Changing a minibinder step by step against a Bacillales carrier domain-containing protein

The target was a carrier domain-containing protein from Bacillales, or possibly one domain of it: MNKEKMIELVKVAINDVLNDEDKTITDSTKLFEDLDLDSTSIIELLMALEDNIPELSIDPEDLRAEHFESVNTLADYALNHMGEKVY

The starting design was an 84-residue minibinder: QLEKAIRRIYRYYLLFISLLSLEIKKIIKAAKYLKNNPGEPPTKKKKKKLIKKIKRLAKQFDRFFKILKRLLKKALAKEKKKKQ

Predicted structure:
Amino acid sequence: MNKEKMIELVKVAINDVLNDEDKTITDSTKLFEDLDLDSTSIIELLMALEDNIPELSIDPEDLRAEHFESVNTLADYALNHMGEKVY
Amino acid sequence: QLEKAIRRIYRYYLLFISLLSLEIKKIIKAAKYLKNNPGEPPTKKKKKKLIKKIKRLAKQFDRFFKILKRLLKKALAKEKKKKQ
């Protein structure tokens, strides 16, 4: 799994949550500010990522606001949690 | 398999609380800006956006509990099939 492929998976997950055909999503797109996502929509996004990427395990203890600033930062977070398991 | 599902529910509960705290902090910051800068353009657009976010807060708990119920329902269905 590389950064480019992870970014594509994040974009797919975002489209699934938004069900919006016309939004342009780039690696610099901001999740809260540009997409107007709320906390529940972010949870749905993370669930979609975990469902599509079996090796991904999101860790609530190291989750920070900066991880949800953009598509790029979320992709970086996900890459850093490949193969790690939460209890 | 039920233990894994309960742990997943717990992880998502913790994530939701963290994300909601972040969202609330942004709402508070936006509200303080509007209080301190009345009449500045584009205040009307920012106020409308803030009201929309506040209305969404009320609905988020209901949506989140539906997500948790769905996860639990799936786990119970899987456990029942495994026992058969």
């Amino acid at each position: 799994m590389n950064k480019e492929k992870m970014i594509e998976l994040v974009k797919v997950a975002i489209n699934d949550v938004l069900n919006d055909e016309d939004k342009t999503i780039t690696d610099s797109t901001k999740l809260f500010e540009d997409l107007d996502l709320d906390s529940t929509s972010i949870i749905e996004l993370l669930m979609a990522l975990e469902d599509n990427i079996p090796e991904l395990s999101i860790d609530p203890e190291d989750l920070r606001a900066e991880h949800f600033e953009s598509v790029n930062t979320l992709a970086d977070y996900a890459l850093n949690h490949m193969g790690e398991k939460v209890y | 398999q039920l233990e894994k599902a309960i742990r997943r529910i717990y992880r998502y509960y913790l994530l939701f609380i963290s994300l909601l705290s972040l969202e609330i902090k942004k709402i508070i910051k936006a509200a303080k800006y509007l209080k301190n800068n009345p009449g500045e353009p584009p205040t009307k657009k920012k106020k409308k956006k803030l009201i929309k976010k506040i209305k969404r807060l009320a609905k988020q708990f209901d949506r989140f509990f539906k997500i948790l119920k769905r996860l639990l329902k799936k786990a119970l269905a899987k456990e029942k099939k495994k026992k058969q």

The site centered on a helical stretch of the target from S39 to D51, flanked by an acidic loop carrying F32, E33, D36 and D38 and by a nonpolar patch around P60, L63 and F68. The binder met it with two helices. All structures and binding outcomes here are in silico predictions from a model, and none was measured. Each step altered the reference, meaning the best binder so far, and was judged against it.

Step 1 was L20E/I67R. The backbone of binder L20, in helix 1, had hydrogen-bonded to target S39, while I67, in helix 2, lay against target E44 and M47. Per the model, the pair probably impaired recognition severely, and it was dropped. No reliable bound arrangement emerged. Both changes put charge in place of a hydrophobic side chain, which may have been costly to bury.

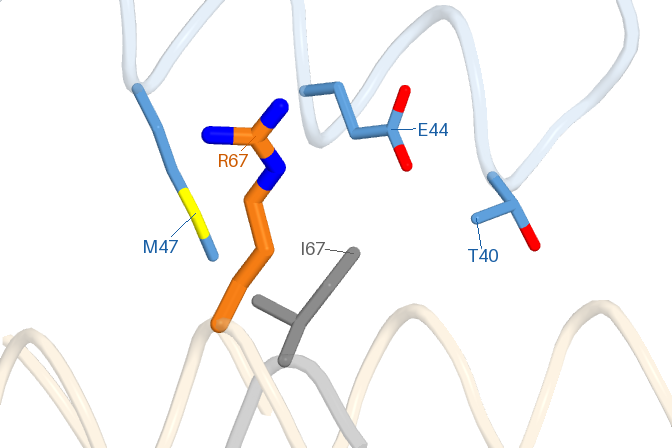
The I67R change is shown with the old side chain in gray, the new one in orange and target T40, E44 and M47 in blue. Each close-up shows one of several predicted models, with close polar atoms joined by dashes; a bond that most other predictions lack is treated as absent in the text.

Step 2 was R8M/F16M, both in helix 1. R8 had formed salt bridges with target E50 and D51, and F16 had rested on target S39 and I43. After these changes, the binder was predicted to bind far more loosely, and the reference stayed. The model could not place it with confidence. Lost charge pairing, lost aromatic packing or both may have been responsible.

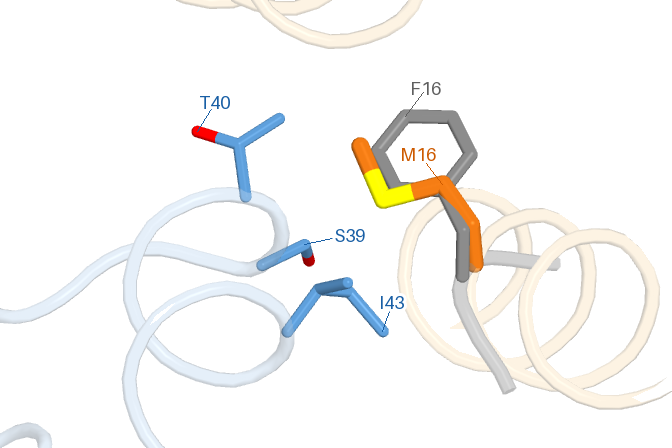
The F16M change is shown with target S39, T40 and I43.

Step 3 was E23L/R56Q. E23, in helix 1, had touched target D38 and hydrogen-bonded to S39, while R56, in helix 2, held target D36 by a salt bridge and a hydrogen bond. With this pair, the binder was expected to bind much less avidly, so it was set aside. No dependable complex was found, perhaps because leucine cannot make side-chain hydrogen bonds and glutamine cannot pair charges.

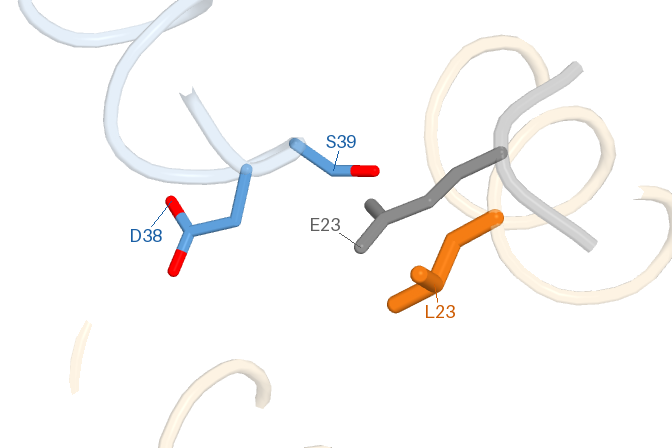
The E23L change is shown with target D38 and S39.

Step 4 was L15M/Q60H. L15, in helix 1, had nestled among target I58, P60 and L63, and Q60, in helix 2, had touched target D38 and hydrogen-bonded to S39 and T40. Predicted binding seemed far weaker than for the reference, which was retained. The variant's placement was uncertain. Histidine may have failed to reproduce glutamine's hydrogen bonds, though neither change was tested alone.

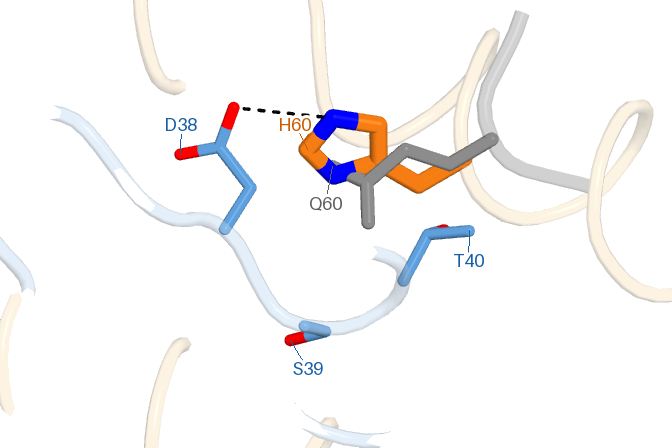
The Q60H change is shown with target D38, S39 and T40.

Step 5 was R7V/R70V. R7, in helix 1, had leaned on target Y87, and R70, in helix 2, had only grazed target M47. The prediction marked the pair as roughly affinity-neutral, and it was not kept. V7 still met target Y87, while V70 had no lasting contact, suggesting that neither charge mattered much.

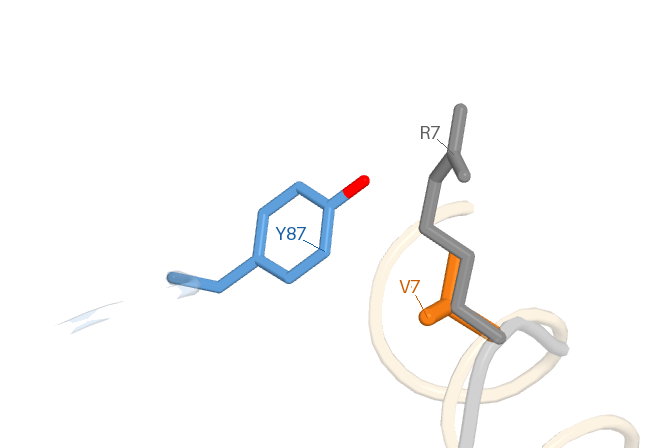
The R7V change is shown with target Y87.

Step 6, R7E, reversed the charge of the same arginine beside target Y87. The computed effect was negligible, and the reference stood. E7 made no stable contact, so the interaction with target Y87 appeared dispensable.

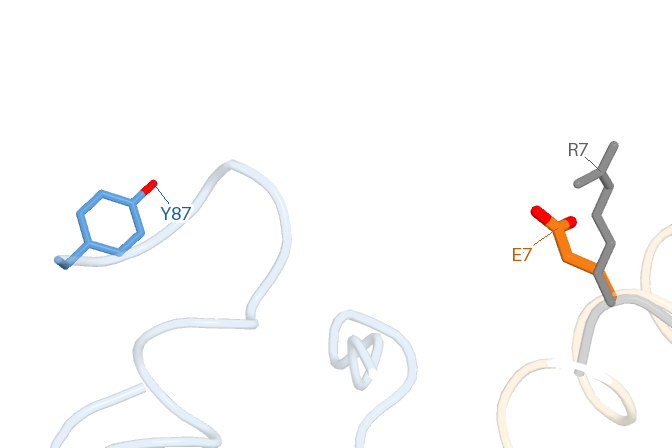
The R7E change is shown with target Y87.

Step 7 was S18L, at a helix 1 serine that had scarcely reached target L63. Per the model, it probably enhanced recognition, and the variant became the reference. L18 settled against target L63, and binder K26 gained contact with target F32. The larger, nonpolar side chain presumably covered hydrophobic surface that serine had left open.

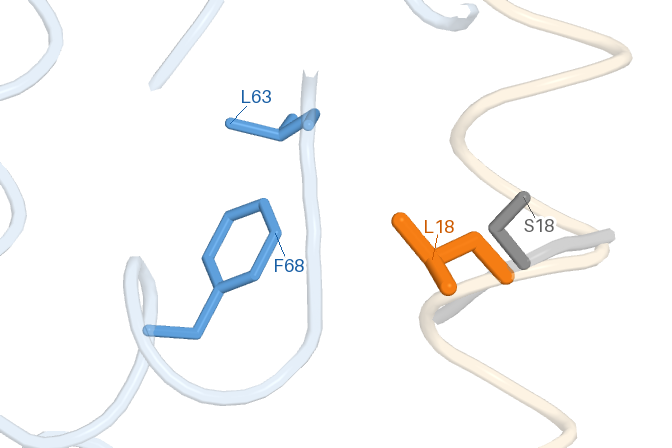
The S18L change is shown with target L63 and F68.

Step 8 was K26L/K53R. K26, in helix 1, had touched target F32 and formed a salt bridge with E33, while K53, in helix 2, merely brushed target D36. Afterward, the modelled binder likely bound tighter, and both changes were carried forward. L26 lay against target F32 and E33, and R53 hydrogen-bonded to their backbones and paired with D36. Binder L22 also reached target F32 and binder R56 reached target D38, although binder Y12 lost some contacts. A closer fit to the acidic loop was a plausible cause, but neither change could be credited alone.

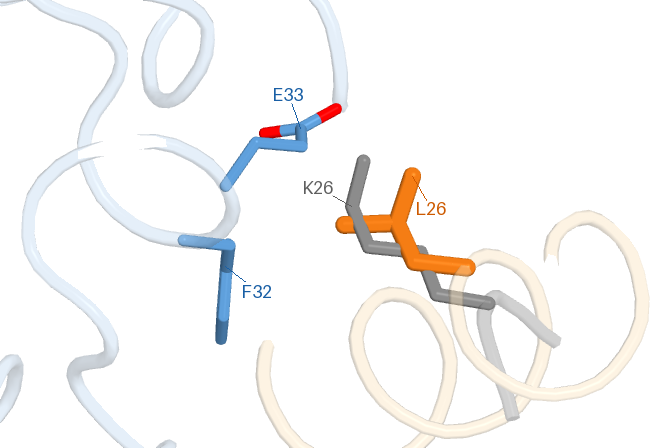
The K26L change is shown with target F32 and E33.

Step 9 was R63E/L71Y, both in helix 2. R63 had formed a salt bridge with target D38 and touched T40, and L71 had rested on target M47. With these changes, the binder was expected to bind much as before, and the reference stayed. E63 lost the bridge but still touched target T40, and Y71 remained on target M47. Binder R8 and Y12 gained hydrogen bonds to the target backbone, possibly offsetting the loss.

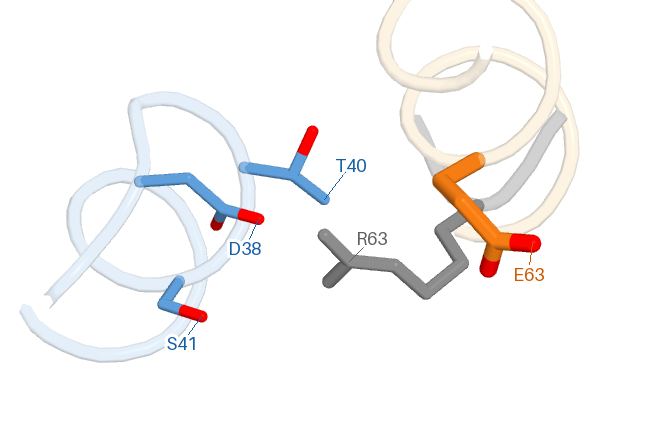
The R63E change is shown with target D38, T40 and S41.

Step 10 was L14I/K52Q. L14, in helix 1, had touched target P60, and K52, in helix 2, had paired with target D36. Computed binding strength seemed about level with the reference, so neither change was adopted. I14 kept the proline contact, while Q52 let go of the target. Binder R53 and R56 also engaged target D36, which may have made the lysine redundant.

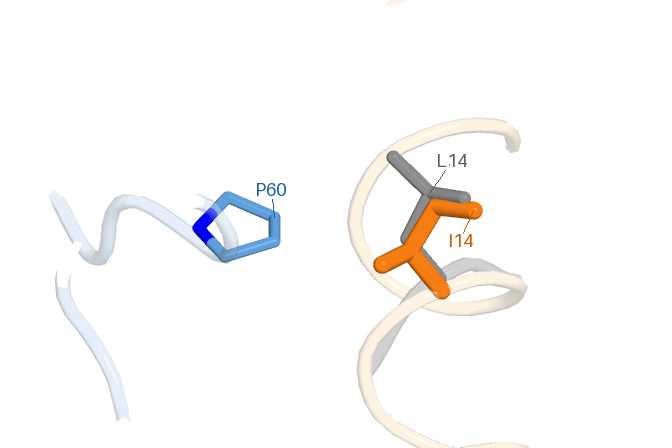
The L14I change is shown with target P60.

Step 11 was I28K, at a helix 1 position without persistent target contact. The model classed it as essentially affinity-neutral, and it was not retained. K28 found no partner either, as would be expected outside the interface.

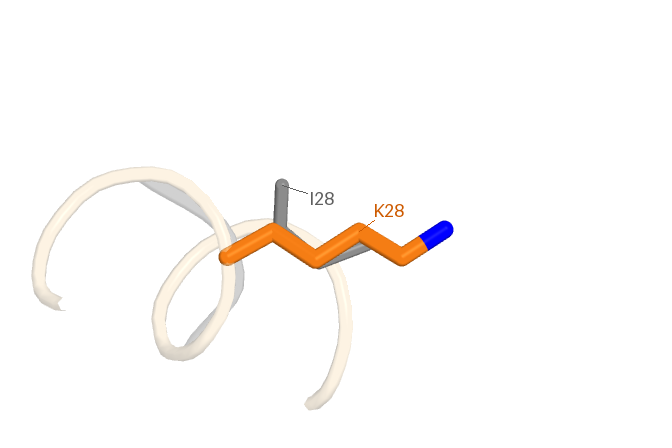
The I28K change is shown, with no target residue near enough to draw.

Step 12, K49A, removed a helix 2 lysine that had hydrogen-bonded to the backbone of target E33. It had no clear predicted effect, leaving the reference in place. A49 made no regular contact, so that bond probably contributed little.

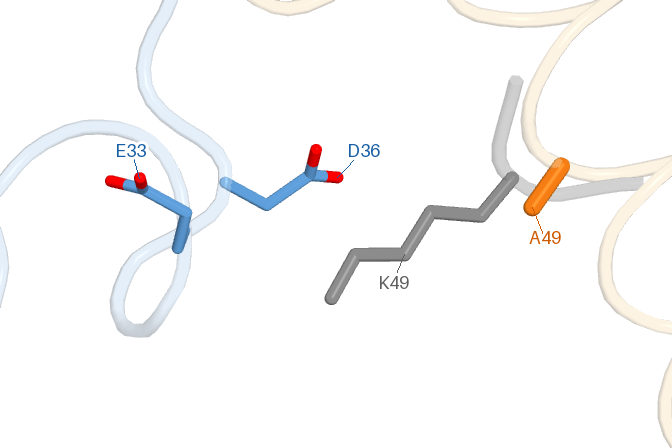
The K49A change is shown with target E33 and D36.

Step 13 was R56K. The arginine had formed salt bridges with target D36 and D38 and a hydrogen bond to the D36 backbone. Per the model, the change probably left recognition intact, and it was not taken up. K56 kept only the hydrogen bond, while binder K49 replaced K52 in pairing with target D36. The neighboring basic residues seemed able to cover for one another.

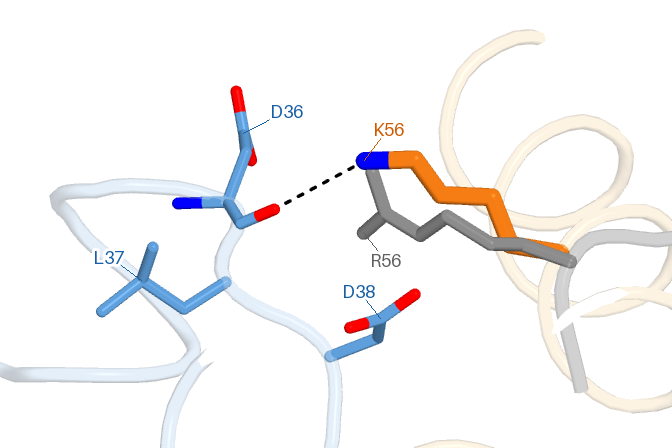
The R56K change is shown with target D36, L37 and D38.

Step 14 was L15I/L22I, both in helix 1. L15 had contacted target I58, P60 and L63, and L22 had contacted target F32 and A65. After the changes, the binder was predicted to bind tighter and became the reference. I15 traded target I58 for I43, and I22 added target F68. Binder L18 reached target R64, and binder Y12 and Q60 regained contacts with target M47 and S39, respectively. Isoleucine branches closer to the backbone than leucine, and that shape may have fitted better at one or both positions.

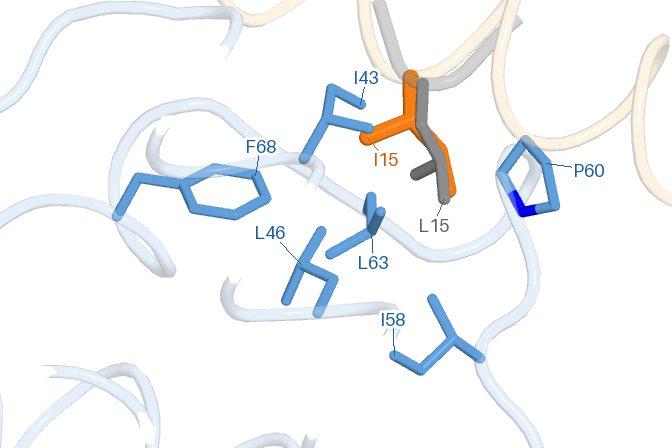
The L15I change is shown with target I43, L46, I58, P60, L63 and F68.

Step 15 was R11Q/L19Y, also in helix 1. R11 had paired with target E50, hydrogen-bonded to the I58 backbone and touched P60. L19 had sat among target F32, S39, I42, I43 and F68. With this pair, the binder was expected to bind far less avidly, and the variant was discarded. The model gave no trustworthy complex. Tyrosine may have been too bulky for the pocket, and losing the salt bridge may also have hurt.

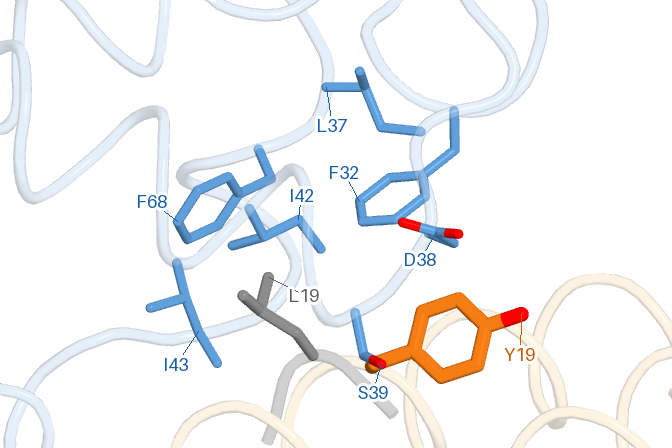
The L19Y change is shown with target F32, L37, D38, S39, I42, I43 and F68.

Step 16, R11K/L14K, changed the same arginine, which had paired with target E50, and the leucine that had lain on target P60. Predicted binding seemed on a par with the reference, which stayed. K11 preserved the salt bridge but not the hydrogen bond, both lysines touched target P60, and K14 paired with target E61. Lysine's charge and long aliphatic stem apparently supplied most of what was needed.

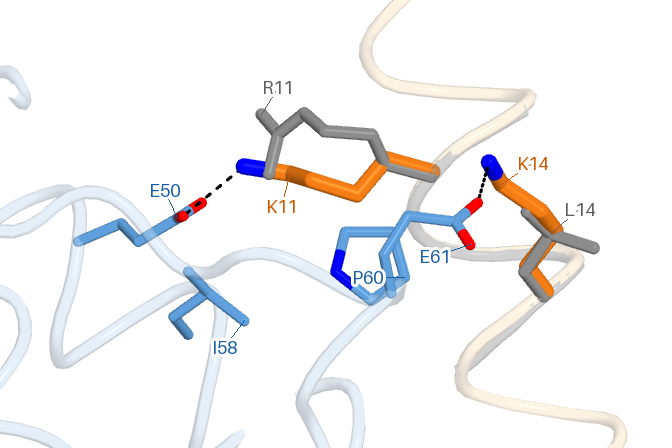
The R11K/L14K changes are shown with target E50, I58, P60 and E61.

Step 17 was F64M/K80I, both in helix 2. F64 had pressed against target I43, while K80 had no consistent partner. The pair was predicted to be about affinity-neutral and was not kept. M64 still met target I43, I80 stayed clear, and binder K49, Q60 and R63 lost some hydrogen bonding. Methionine seemed an adequate nonpolar substitute for the ring.

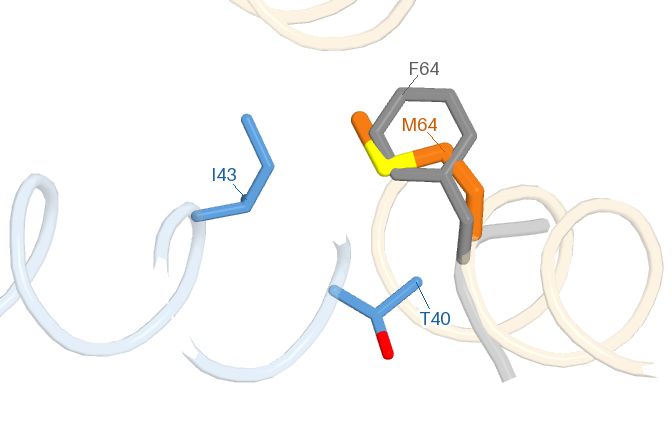
The F64M change is shown with target T40 and I43.

The best design came from step 14 and carried L15I/S18L/L22I/K26L/K53R. It had a confidently modelled interface and was predicted to bind far better than the start: QLEKAIRRIYRYYLIFILLLSIEIKLIIKAAKYLKNNPGEPPTKKKKKKLIKRIKRLAKQFDRFFKILKRLLKKALAKEKKKKQ

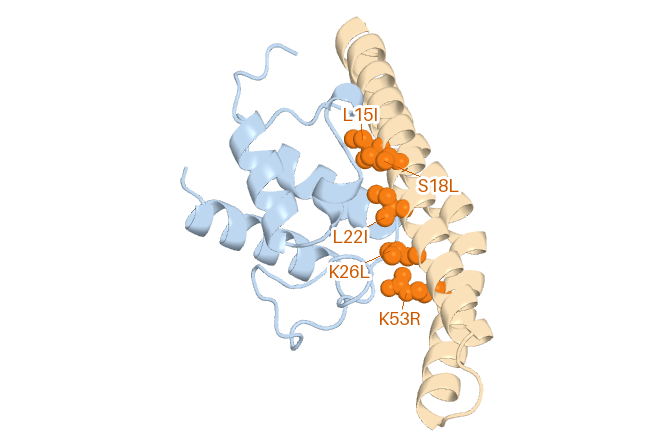
The whole final complex is shown with the target in pale blue, the binder in pale orange and the changed side chains as orange spheres.

For this target, the predictions favor an aliphatic face on binder helix 1, with I15, L18, L19, I22 and L26 covering target F32, I43, L63 and F68. Of the changes kept, only S18L was tested alone. They also favor hydrogen-bonding E23 and Q60 near target S39, positive residues at binder 8 and 11 facing target D51 and E50, and a basic cluster including R53 and R56 beside the target's acidic loop. Binder Y12, F16, F64 and I67 supply packing around target I43 and M47, whereas binder positions 7, 28, 49, 52, 70 and 80 appear tolerant. The predictions argue against charge at binder 20 and 67, a bulky ring at 19, methionine at 15 and 16, neutralizing 8, 11 or 56, and replacing E23 or Q60, although each of these warnings rests on changes made in pairs.